# An antibody Fv against a DUF4031 domain-containing protein

The binder covers a largely nonpolar surface of helices and adjoining loops, rich in alanine, glycine and valine, with a few charged side chains among them. This surface belongs to a DUF4031 domain-containing protein from Actinomycetes. The binder is an antibody Fv, with a heavy chain (HC) and a light chain (LC).

Target sequence: MTVYVDPPQWPGHGRMWSHLVSDVSYDELHAFAAGIGAPARAFDRDHYDLPSERYGDAVAAGAVEVSSKELVRRLTEAGLRRPKNPRNDSRKNSRGGVDPGGSRSTQG

Starting design: VH: QVQLVQSGAEVKKPGASVKVSCKASGYTYTLNLIHWVRQAPGQGLEWMGRIFLKVPLIKYAPRLQDRVTMTRDTSTSTVYMELSSLRSEDTAVYYCARLNPPSLAYWGQGTTVTVSS VL: DVVMTQSPLSLPVTLGQPASISCKSSQSLLNIIGNNFLNWFQQRPGQSPRRLIYWASNRASGVPDRFSGSGSGTDFTLKISRVEAEDVGVYYCMQSLLGLWTFGQGTRLEIK

The predicted pose of the binder on its target:
């Protein structure tokens, strides 16, 4: 079972961010994230958003460091990729029930 | 201040099991990844595995995975290591340790386990 | 499996003189952002291990500045600039890549 993390190179909200994914299951990802103290609201469909302060904890706990491109490839190959929808036009979404959100956001 | 306090020494016969406890005190529990390490008399350090205190995520050393079980009690901030089917080669001091990167390290005082007929 | 190899295994040193310990890893310990997952521990007689160095070259809290670590990738060195009587013990390197630990065999430091 493997959890992957990319370097904290994504700017947002005055911070730098990494992404944490599993190539096995969302349940594994949730358990790992809770173990390193990431809040549940940091989960966004198929990954956790980790601030740079938590990157070291993820790696120390056994997350495999990969590039962002490789992270997406592994997530896609595992069948766990859930692309985002345009957020403000859900009624105009031609797919109706597809739920990959339109931005990198968290729920509190 | 952080402390890891282990249970007392044990004497066991071959074929028995031993369960060593490690109680964490003096810190928050937001990230508590506890490792177990043993050291036979006159020998080096051997990693046995690790466990998160707050979630049931465990990794065992492959050499021991068939005989070692790690558990936790979050209400008492305690982790446990149980080694079954004891042999004389399992005679060692057993340590729990927490190495929060980057600058901090905490080791328990060690628990001597003696396996003898 | 990562193999960690220390040399020498026994290191007699004259008090006040420098000491140097080598550690080699079978795999690179360098991560994507430039940190090496290599630690050095000291174990004094009858005591629990104590971390001296993390990330190959950073001294842990409370460690005297006579201890220094260097190296990258697969080759690492611990140096003691002037050995004191309290430095007697066994020194271990340890890799911590992927949250899995592997110790070197240990180097026994003795005063001549």
């Amino acid at each position: 079972m493997t959890v992957y993390v990319d370097p904290p190179q994504w700017p947002g909200h005055g911070r730098m961010w990494s992404h944490l994914v599993s190539d096995v299951s969302y349940d594994e990802l949730h358990a790992f994230a809770a173990g390193i103290g990431a809040p549940a609201r940091a989960f966004d469909r198929d990954h956790y958003d980790l601030p740079s302060e938590r990157y070291g904890d993820a790696v120390a706990a056994g997350a495999v460091e990969v590039s962002s491109k490789e992270l997406v490839r592994r997530l896609t190959e595992a069948g766990l990729r859930r692309p985002k929808n345009p957020r403000n036009d859900s009624r105009k979404n031609s797919r109706g029930g597809v739920d990959p959100g339109g931005s990198r956001s968290t729920q509190g | 201040q952080v402390q890891l306090v282990q249970s007392g020494a044990e004497v066991k016969k071959p074929g028995a099991s031993v369960k060593v406890s490690c109680k964490a005190s003096g810190y928050t529990y937001t990230l508590n990844l506890i490792h177990w390490v043993r050291q036979a008399p006159g020998q080096g350090l051997e990693w046995m595995g690790r466990i998160f205190l707050k979630v049931p995520l465990i990794k065992y050393a492959p050499r021991l995975q068939d005989r070692v079980t790690m558990t936790r009690d979050t209400s008492t901030s305690t982790v446990y290591m149980e080694l079954s089917s004891l042999r004389s080669e399992d005679t060692a001091v057993y340590y729990c340790a927490r190495l929060n990167p980057p600058s901090l390290a905490y080791w328990g005082q060690g628990t001597t386990v003696t396996v003898s007929s | 499996d990562v193999v960690m190899t220390q040399s020498p295994l026994s290191l007699p040193v004259t008090l006040g003189q420098p000491a140097s310990i080598s550690c080699k890893s079978s795999q690179s310990l360098l991560n994507i952002i430039g940190n090496n997952f290599l630690n050095w521990f000291q174990q004094r007689p009858g005591q629990s291990p104590r971390r001296l160095i993390y990330w190959a070259s950073n001294r842990a809290s409370g460690v005297p500045d006579r201890f220094s670590g260097s190296g990258s990738g697969t080759d690492f060195t611990l140096k003691i600039s002037r050995v004191e009587a309290e430095d007697v013990g066994v020194y271990y390197c340890m890799q911590s890549l992927l949250g899995l630990w592997t110790f070197g065999q240990g180097t026994r430091l003795e005063i001549k």

All structures and outcomes here are computed predictions, and none comes from an experiment. Numbering runs sequentially along each chain, without an antibody numbering scheme. Each design applies one substitution to the best design so far and is compared with it.

## 1. LC I33G

In which direction does LC I33G push predicted binding? Downward.

LC Ile33, in CDR-L1, rests against target Pro7 and Tyr55. Glycine has no side chain to cover these rings and makes the loop more flexible, which may be why the variant has no reliable bound pose. The starting design stays.

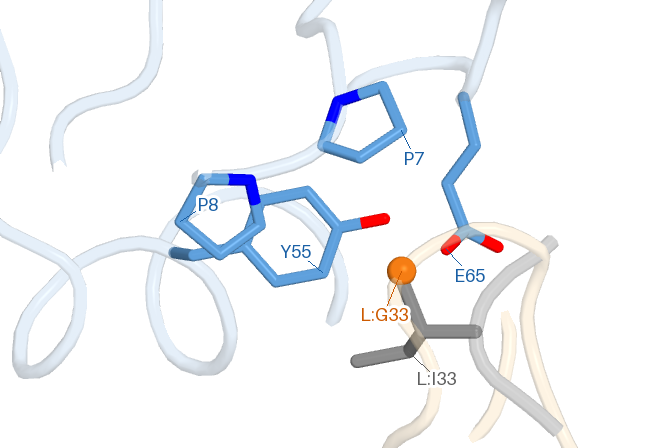
LC I33G near target Pro7, Pro8, Tyr55 and Glu65, with the old side chain gray, the new residue orange and target residues blue. The close-ups each come from a single predicted structure, whose polar contacts are dashed; some don't hold up in repeat predictions, and the text doesn't count them.

## 2. HC F52G

Would swapping the starting design for the HC F52G variant improve our binder? No, it is a predicted setback.

HC Phe52, in CDR-H2, lies across target Gly35, Ile36 and Ala61. Small target residues let an aromatic ring come close, and glycine probably leaves that patch bare. The variant cannot be placed with confidence, and HC Phe52 is kept.

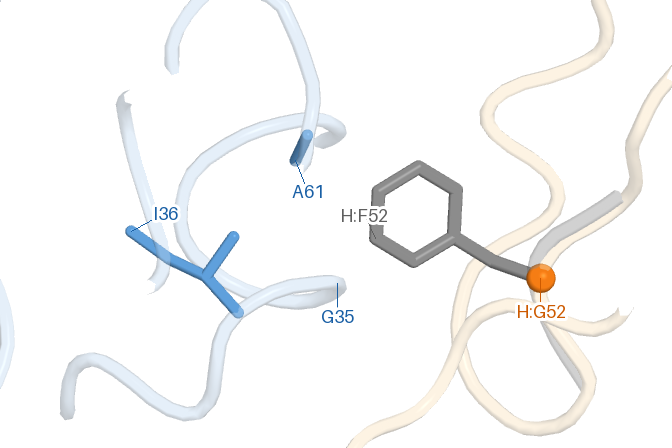
HC F52G laid onto the earlier design's pose, with target Gly35, Ile36 and Ala61.

## 3. HC K54N

Does HC K54N improve complementarity with the target? Yes, predicted binding improves.

HC Lys54, in CDR-H2, makes no lasting contact, whereas asparagine grazes target Ala34 and Gly35. A short, neutral amide may suit this stretch of helix better than a long, charged chain, although so light a contact explains little alone. HC K54N is carried forward.

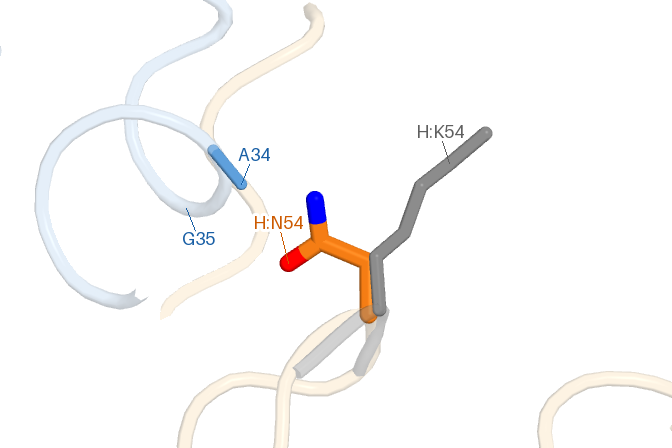
HC K54N beside target Ala34 and Gly35.

## 4. HC L31W

Which way does HC L31W move predicted binding? Sharply downward.

HC Leu31, in CDR-H1, sits against target Ile36 and Asp57. With tryptophan there, no dependable pose emerges. Its rigid double ring may be too large for the space beside the helices. HC Leu31 stays.

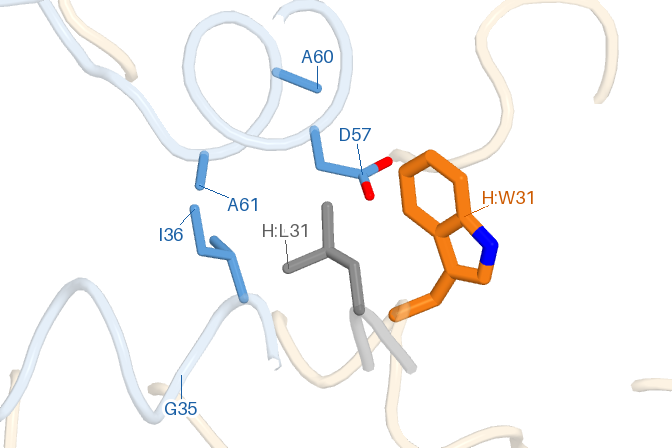
HC L31W with target Gly35, Ile36, Asp57, Ala60 and Ala61.

## 5. HC L31F

Would trading the best design so far for the HC L31F variant help? No, it is predicted to be a lateral change.

Phenylalanine keeps leucine's contacts with target Ile36 and Asp57 and adds Gly35 and Ala61. Elsewhere, HC Leu57 reaches target Met1. A single ring apparently fits where tryptophan does not, but touching more residues brings no clear benefit. HC Leu31 is retained.

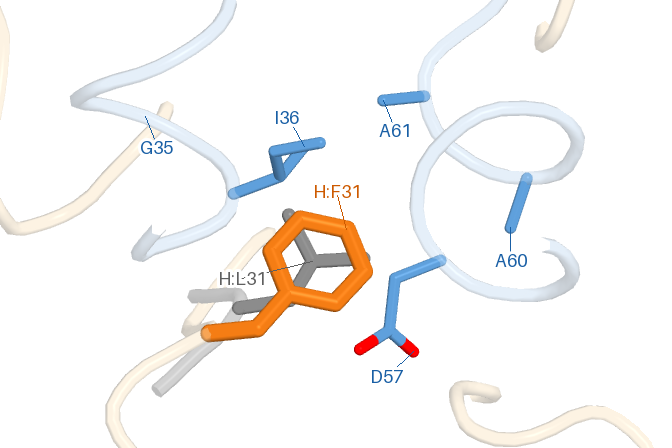
HC L31F with target Gly35, Ile36, Asp57, Ala60 and Ala61.

## 6. LC N31K

Does LC N31K make the interface more complementary? No, predicted binding worsens greatly.

LC Asn31, in CDR-L1, lies against target Glu65 and hydrogen-bonds to it. Lysine could in principle pair with that carboxylate, yet the variant finds no convincing pose. An opposite charge alone seems unable to replace the amide's fit, and the substitution is dropped.

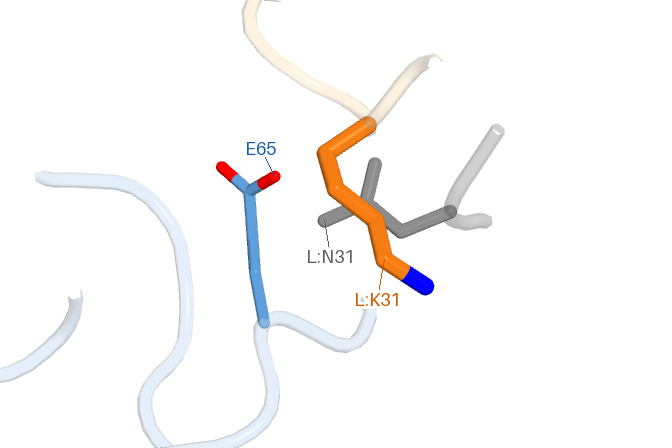
LC N31K beside target Glu65.

## 7. HC V55I

In which direction does HC V55I push computed binding? Far downward.

HC Val55, in CDR-H2, nestles against target Ala34 and Gly35. Isoleucine adds just one carbon, but the binder's placement becomes uncertain. So close to the helix backbone, there may be no room for the extra bulk. HC Val55 stays.

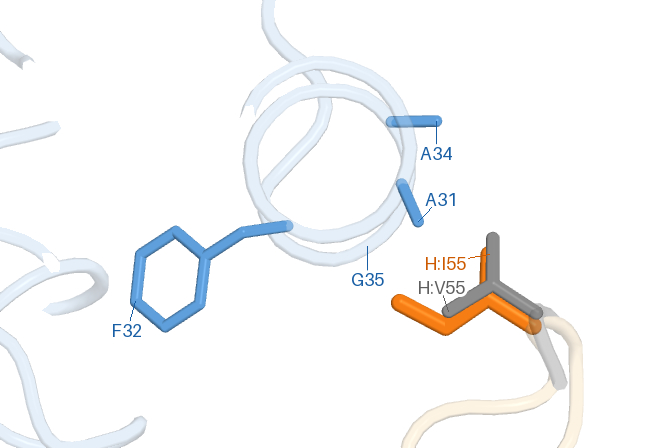
HC V55I laid onto the earlier design's pose, with target Ala31, Phe32, Ala34 and Gly35.

## 8. HC N54Q

Would the HC N54Q variant improve on the best design so far? No, it is a large predicted setback.

HC Asn54 lightly brushes target Ala34 and Gly35, while glutamine holds no consistent contact. Both carry an amide, so the extra methylene probably puts that group out of position. The loss is larger than such faint contacts would suggest. HC Asn54 remains.

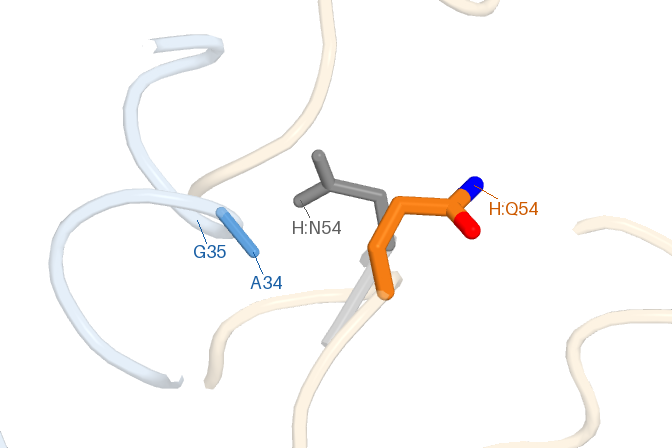
HC N54Q beside target Ala34 and Gly35.

## 9. LC F37H

Does LC F37H improve the match to the target? Yes, modelled binding improves.

LC Phe37, in CDR-L1, leans on target Val59. Histidine preserves that contact and adds a hydrogen bond to target Glu65. The likely advantage is a ring that serves both neighbors, offering a flat surface to the valine and a nitrogen donor to the carboxylate. LC F37H joins HC K54N in the best design so far.

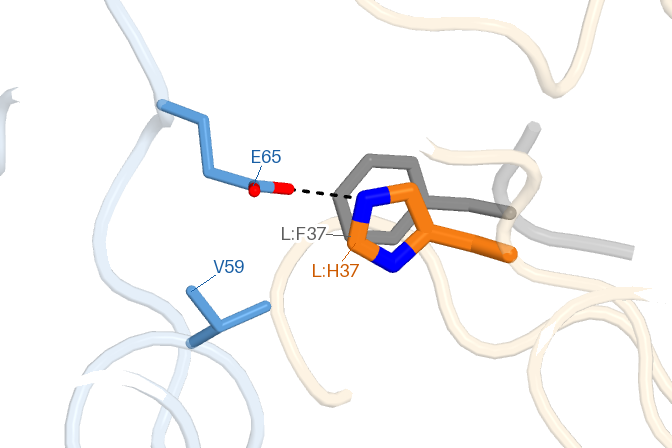
LC F37H with target Val59 and Glu65.

## 10. LC I33M

Where does LC I33M push predicted binding? Nowhere; it stays about level.

Like isoleucine, methionine covers target Pro7 and Tyr55, and it also reaches Pro8. This patch seems to accept either nonpolar chain, with the added contact perhaps offset by the cost of ordering a more flexible one. LC Ile33 is kept.

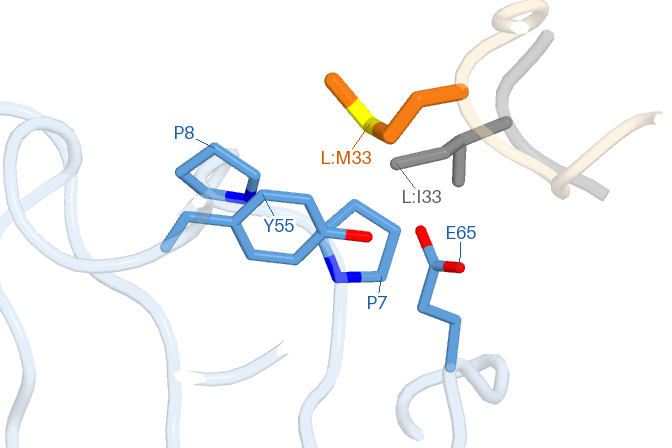
LC I33M, with the old binder laid onto the new pose, near target Pro7, Pro8, Tyr55 and Glu65.

## 11. HC L33V

Would switching to the HC L33V variant give a better binder? No, the prediction is a major setback.

Both leucine and valine touch target Ala61 from this CDR-H1 position. Elsewhere, however, HC Arg50 loses its hydrogen bond to the Ala61 backbone, while HC Phe52 gains contact with target Phe32. The shorter, beta-branched valine may shift its neighbors, trading a valuable bond for less useful packing. HC Leu33 stays.

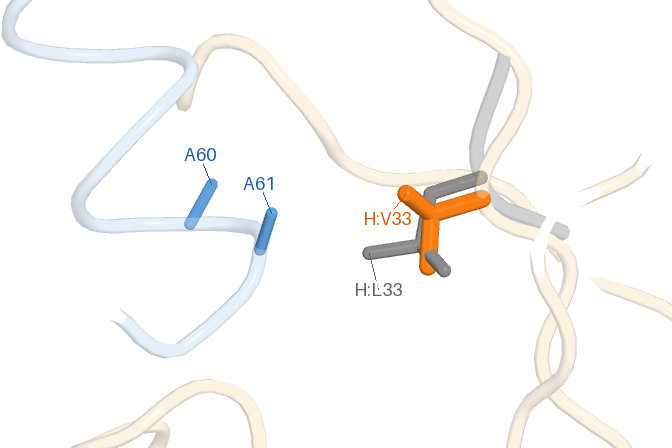
HC L33V beside target Ala60 and Ala61.

## 12. HC N54Y

Does HC N54Y improve complementarity at the interface? No, binding is expected to be much worse.

In the best design so far, HC Asn54 now hydrogen-bonds to the backbone of target Ala34. Tyrosine gives up that bond and forms no stable contact in return. Its hydroxyl probably sits too far out to stand in for the amide, so the design keeps asparagine.

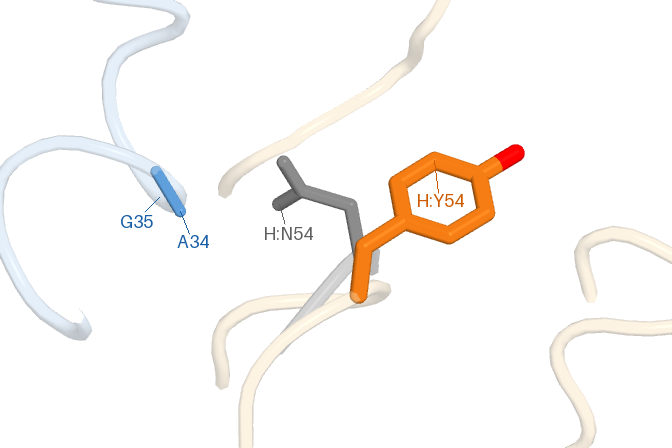
HC N54Y beside target Ala34 and Gly35.

## 13. LC L98I

Which way does LC L98I send predicted binding? Steeply downward.

LC Leu98, in CDR-L3, is seated against target Val64. Isoleucine only skims Val64 and nearby target Gly62. The two side chains are isomers, which points to shape as the cause: branching nearer the backbone appears to loosen the fit. LC Leu98 is retained.

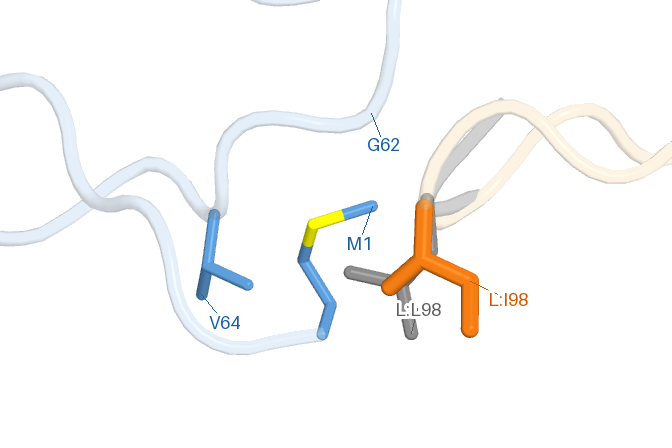
LC L98I with target Met1, Gly62 and Val64.

## 14. LC I33D

Would replacing the best design so far with the LC I33D variant be a gain? No, it is a severe predicted setback.

Aspartate replaces the nonpolar chain covering target Pro7 and Tyr55, and no trustworthy pose results. Burying a carboxylate there is probably costly, and target Glu65 may repel it. Together with the glycine and methionine designs, this suggests a need for nonpolar bulk. LC Ile33 stays.

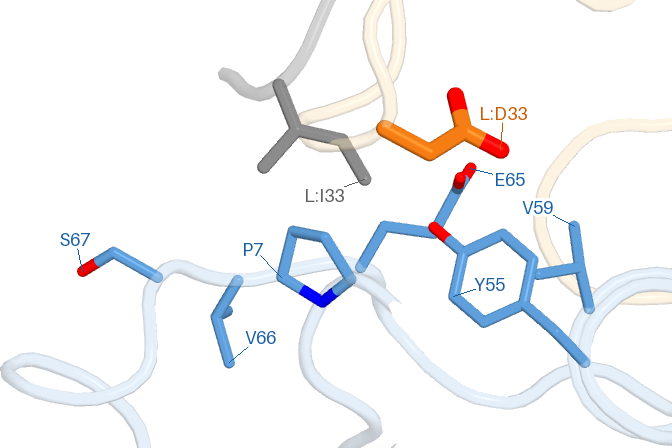
LC I33D laid onto the earlier design's pose, with target Pro7, Tyr55, Val59, Glu65, Val66 and Ser67.

## 15. HC N54Q

Does HC N54Q improve the fit now that LC His37 is present? No, predicted binding again falls a long way.

Glutamine loses asparagine's hydrogen bond to the target Ala34 backbone and settles on no other target residue. HC Val55 also loses contact with target Gly35. The same outcome in two backgrounds supports the idea that the amide's reach matters. HC Asn54 is kept.

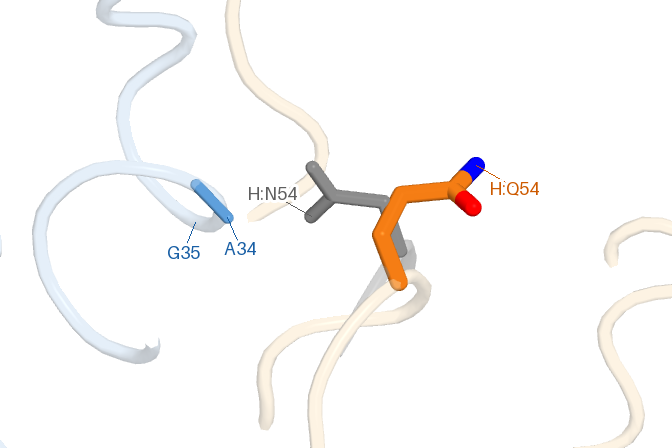
HC N54Q with target Ala34 and Gly35.

## 16. LC N31R

In which direction does LC N31R push predicted binding? Upward.

Arginine still lies against target Glu65, though without asparagine's hydrogen bond. Meanwhile, LC Ile32 gains target Ser67, HC Val55 gains target Ala31, and HC Leu31 loses target Asp57, suggesting that the Fv settles a little differently.

Charge alone is an unlikely explanation, since lysine fares poorly here. Arginine's flat guanidinium may fit better, but lysine is tested only without LC His37, and the contacts leave the cause open. LC N31R is carried forward.

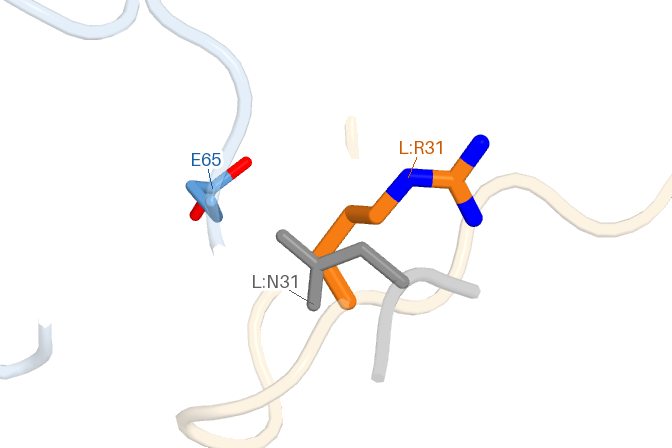
LC N31R beside target Glu65.

## The best design overall

The best design is HC K54N + LC F37H + LC N31R. It is predicted to bind far better than the starting design, and its interface is modelled with moderate confidence.

Final sequence: VH: QVQLVQSGAEVKKPGASVKVSCKASGYTYTLNLIHWVRQAPGQGLEWMGRIFLNVPLIKYAPRLQDRVTMTRDTSTSTVYMELSSLRSEDTAVYYCARLNPPSLAYWGQGTTVTVSS VL: DVVMTQSPLSLPVTLGQPASISCKSSQSLLRIIGNNHLNWFQQRPGQSPRRLIYWASNRASGVPDRFSGSGSGTDFTLKISRVEAEDVGVYYCMQSLLGLWTFGQGTRLEIK

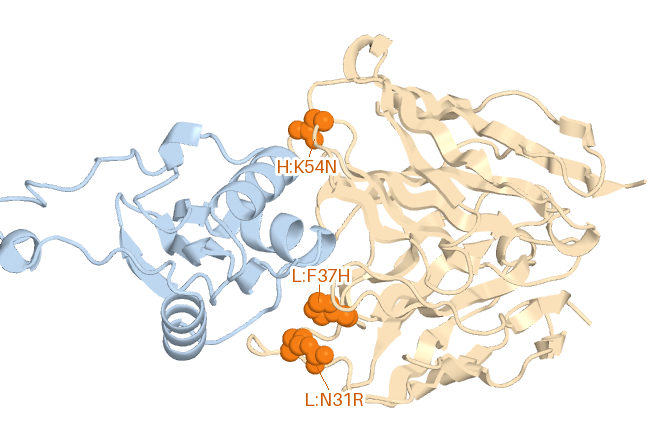
The whole final complex, with the target pale blue, the binder pale orange and side chains that differ from the start as orange spheres.

## What this target wants from a binder

On the target helices, the predictions favor closely sized nonpolar side chains: HC Phe52 over Gly35 and Ala61, HC Leu33 on Ala61, HC Val55 along Ala31, Ala34 and Gly35, and leucine or phenylalanine at HC position 31 against Ile36. Hydrogen bonds to the target backbone accompany this packing, from the short amide of HC Asn54 to Ala34 and from HC Arg50 to Ala61. HC Thr30 and HC Asn32 also bond to the backbone, and HC Leu57 adds packing, though these three and HC Arg50 are never varied.

For the light chain, the predictions favor isoleucine or methionine at position 33 against target Pro7 and Tyr55, and leucine at position 98 against target Val64. Target Glu65 is best served by LC His37 and LC Arg31, alongside the unvaried LC Ile32 and LC Asn35.

The predictions disfavor glycine at HC 52 or LC 33, aspartate at LC 33, tryptophan at HC 31, longer side chains at HC 54 and, in the background tested, lysine at LC 31. Even conservative substitutions deserve caution on this surface, since HC V55I, HC L33V and LC L98I each carry a large predicted cost.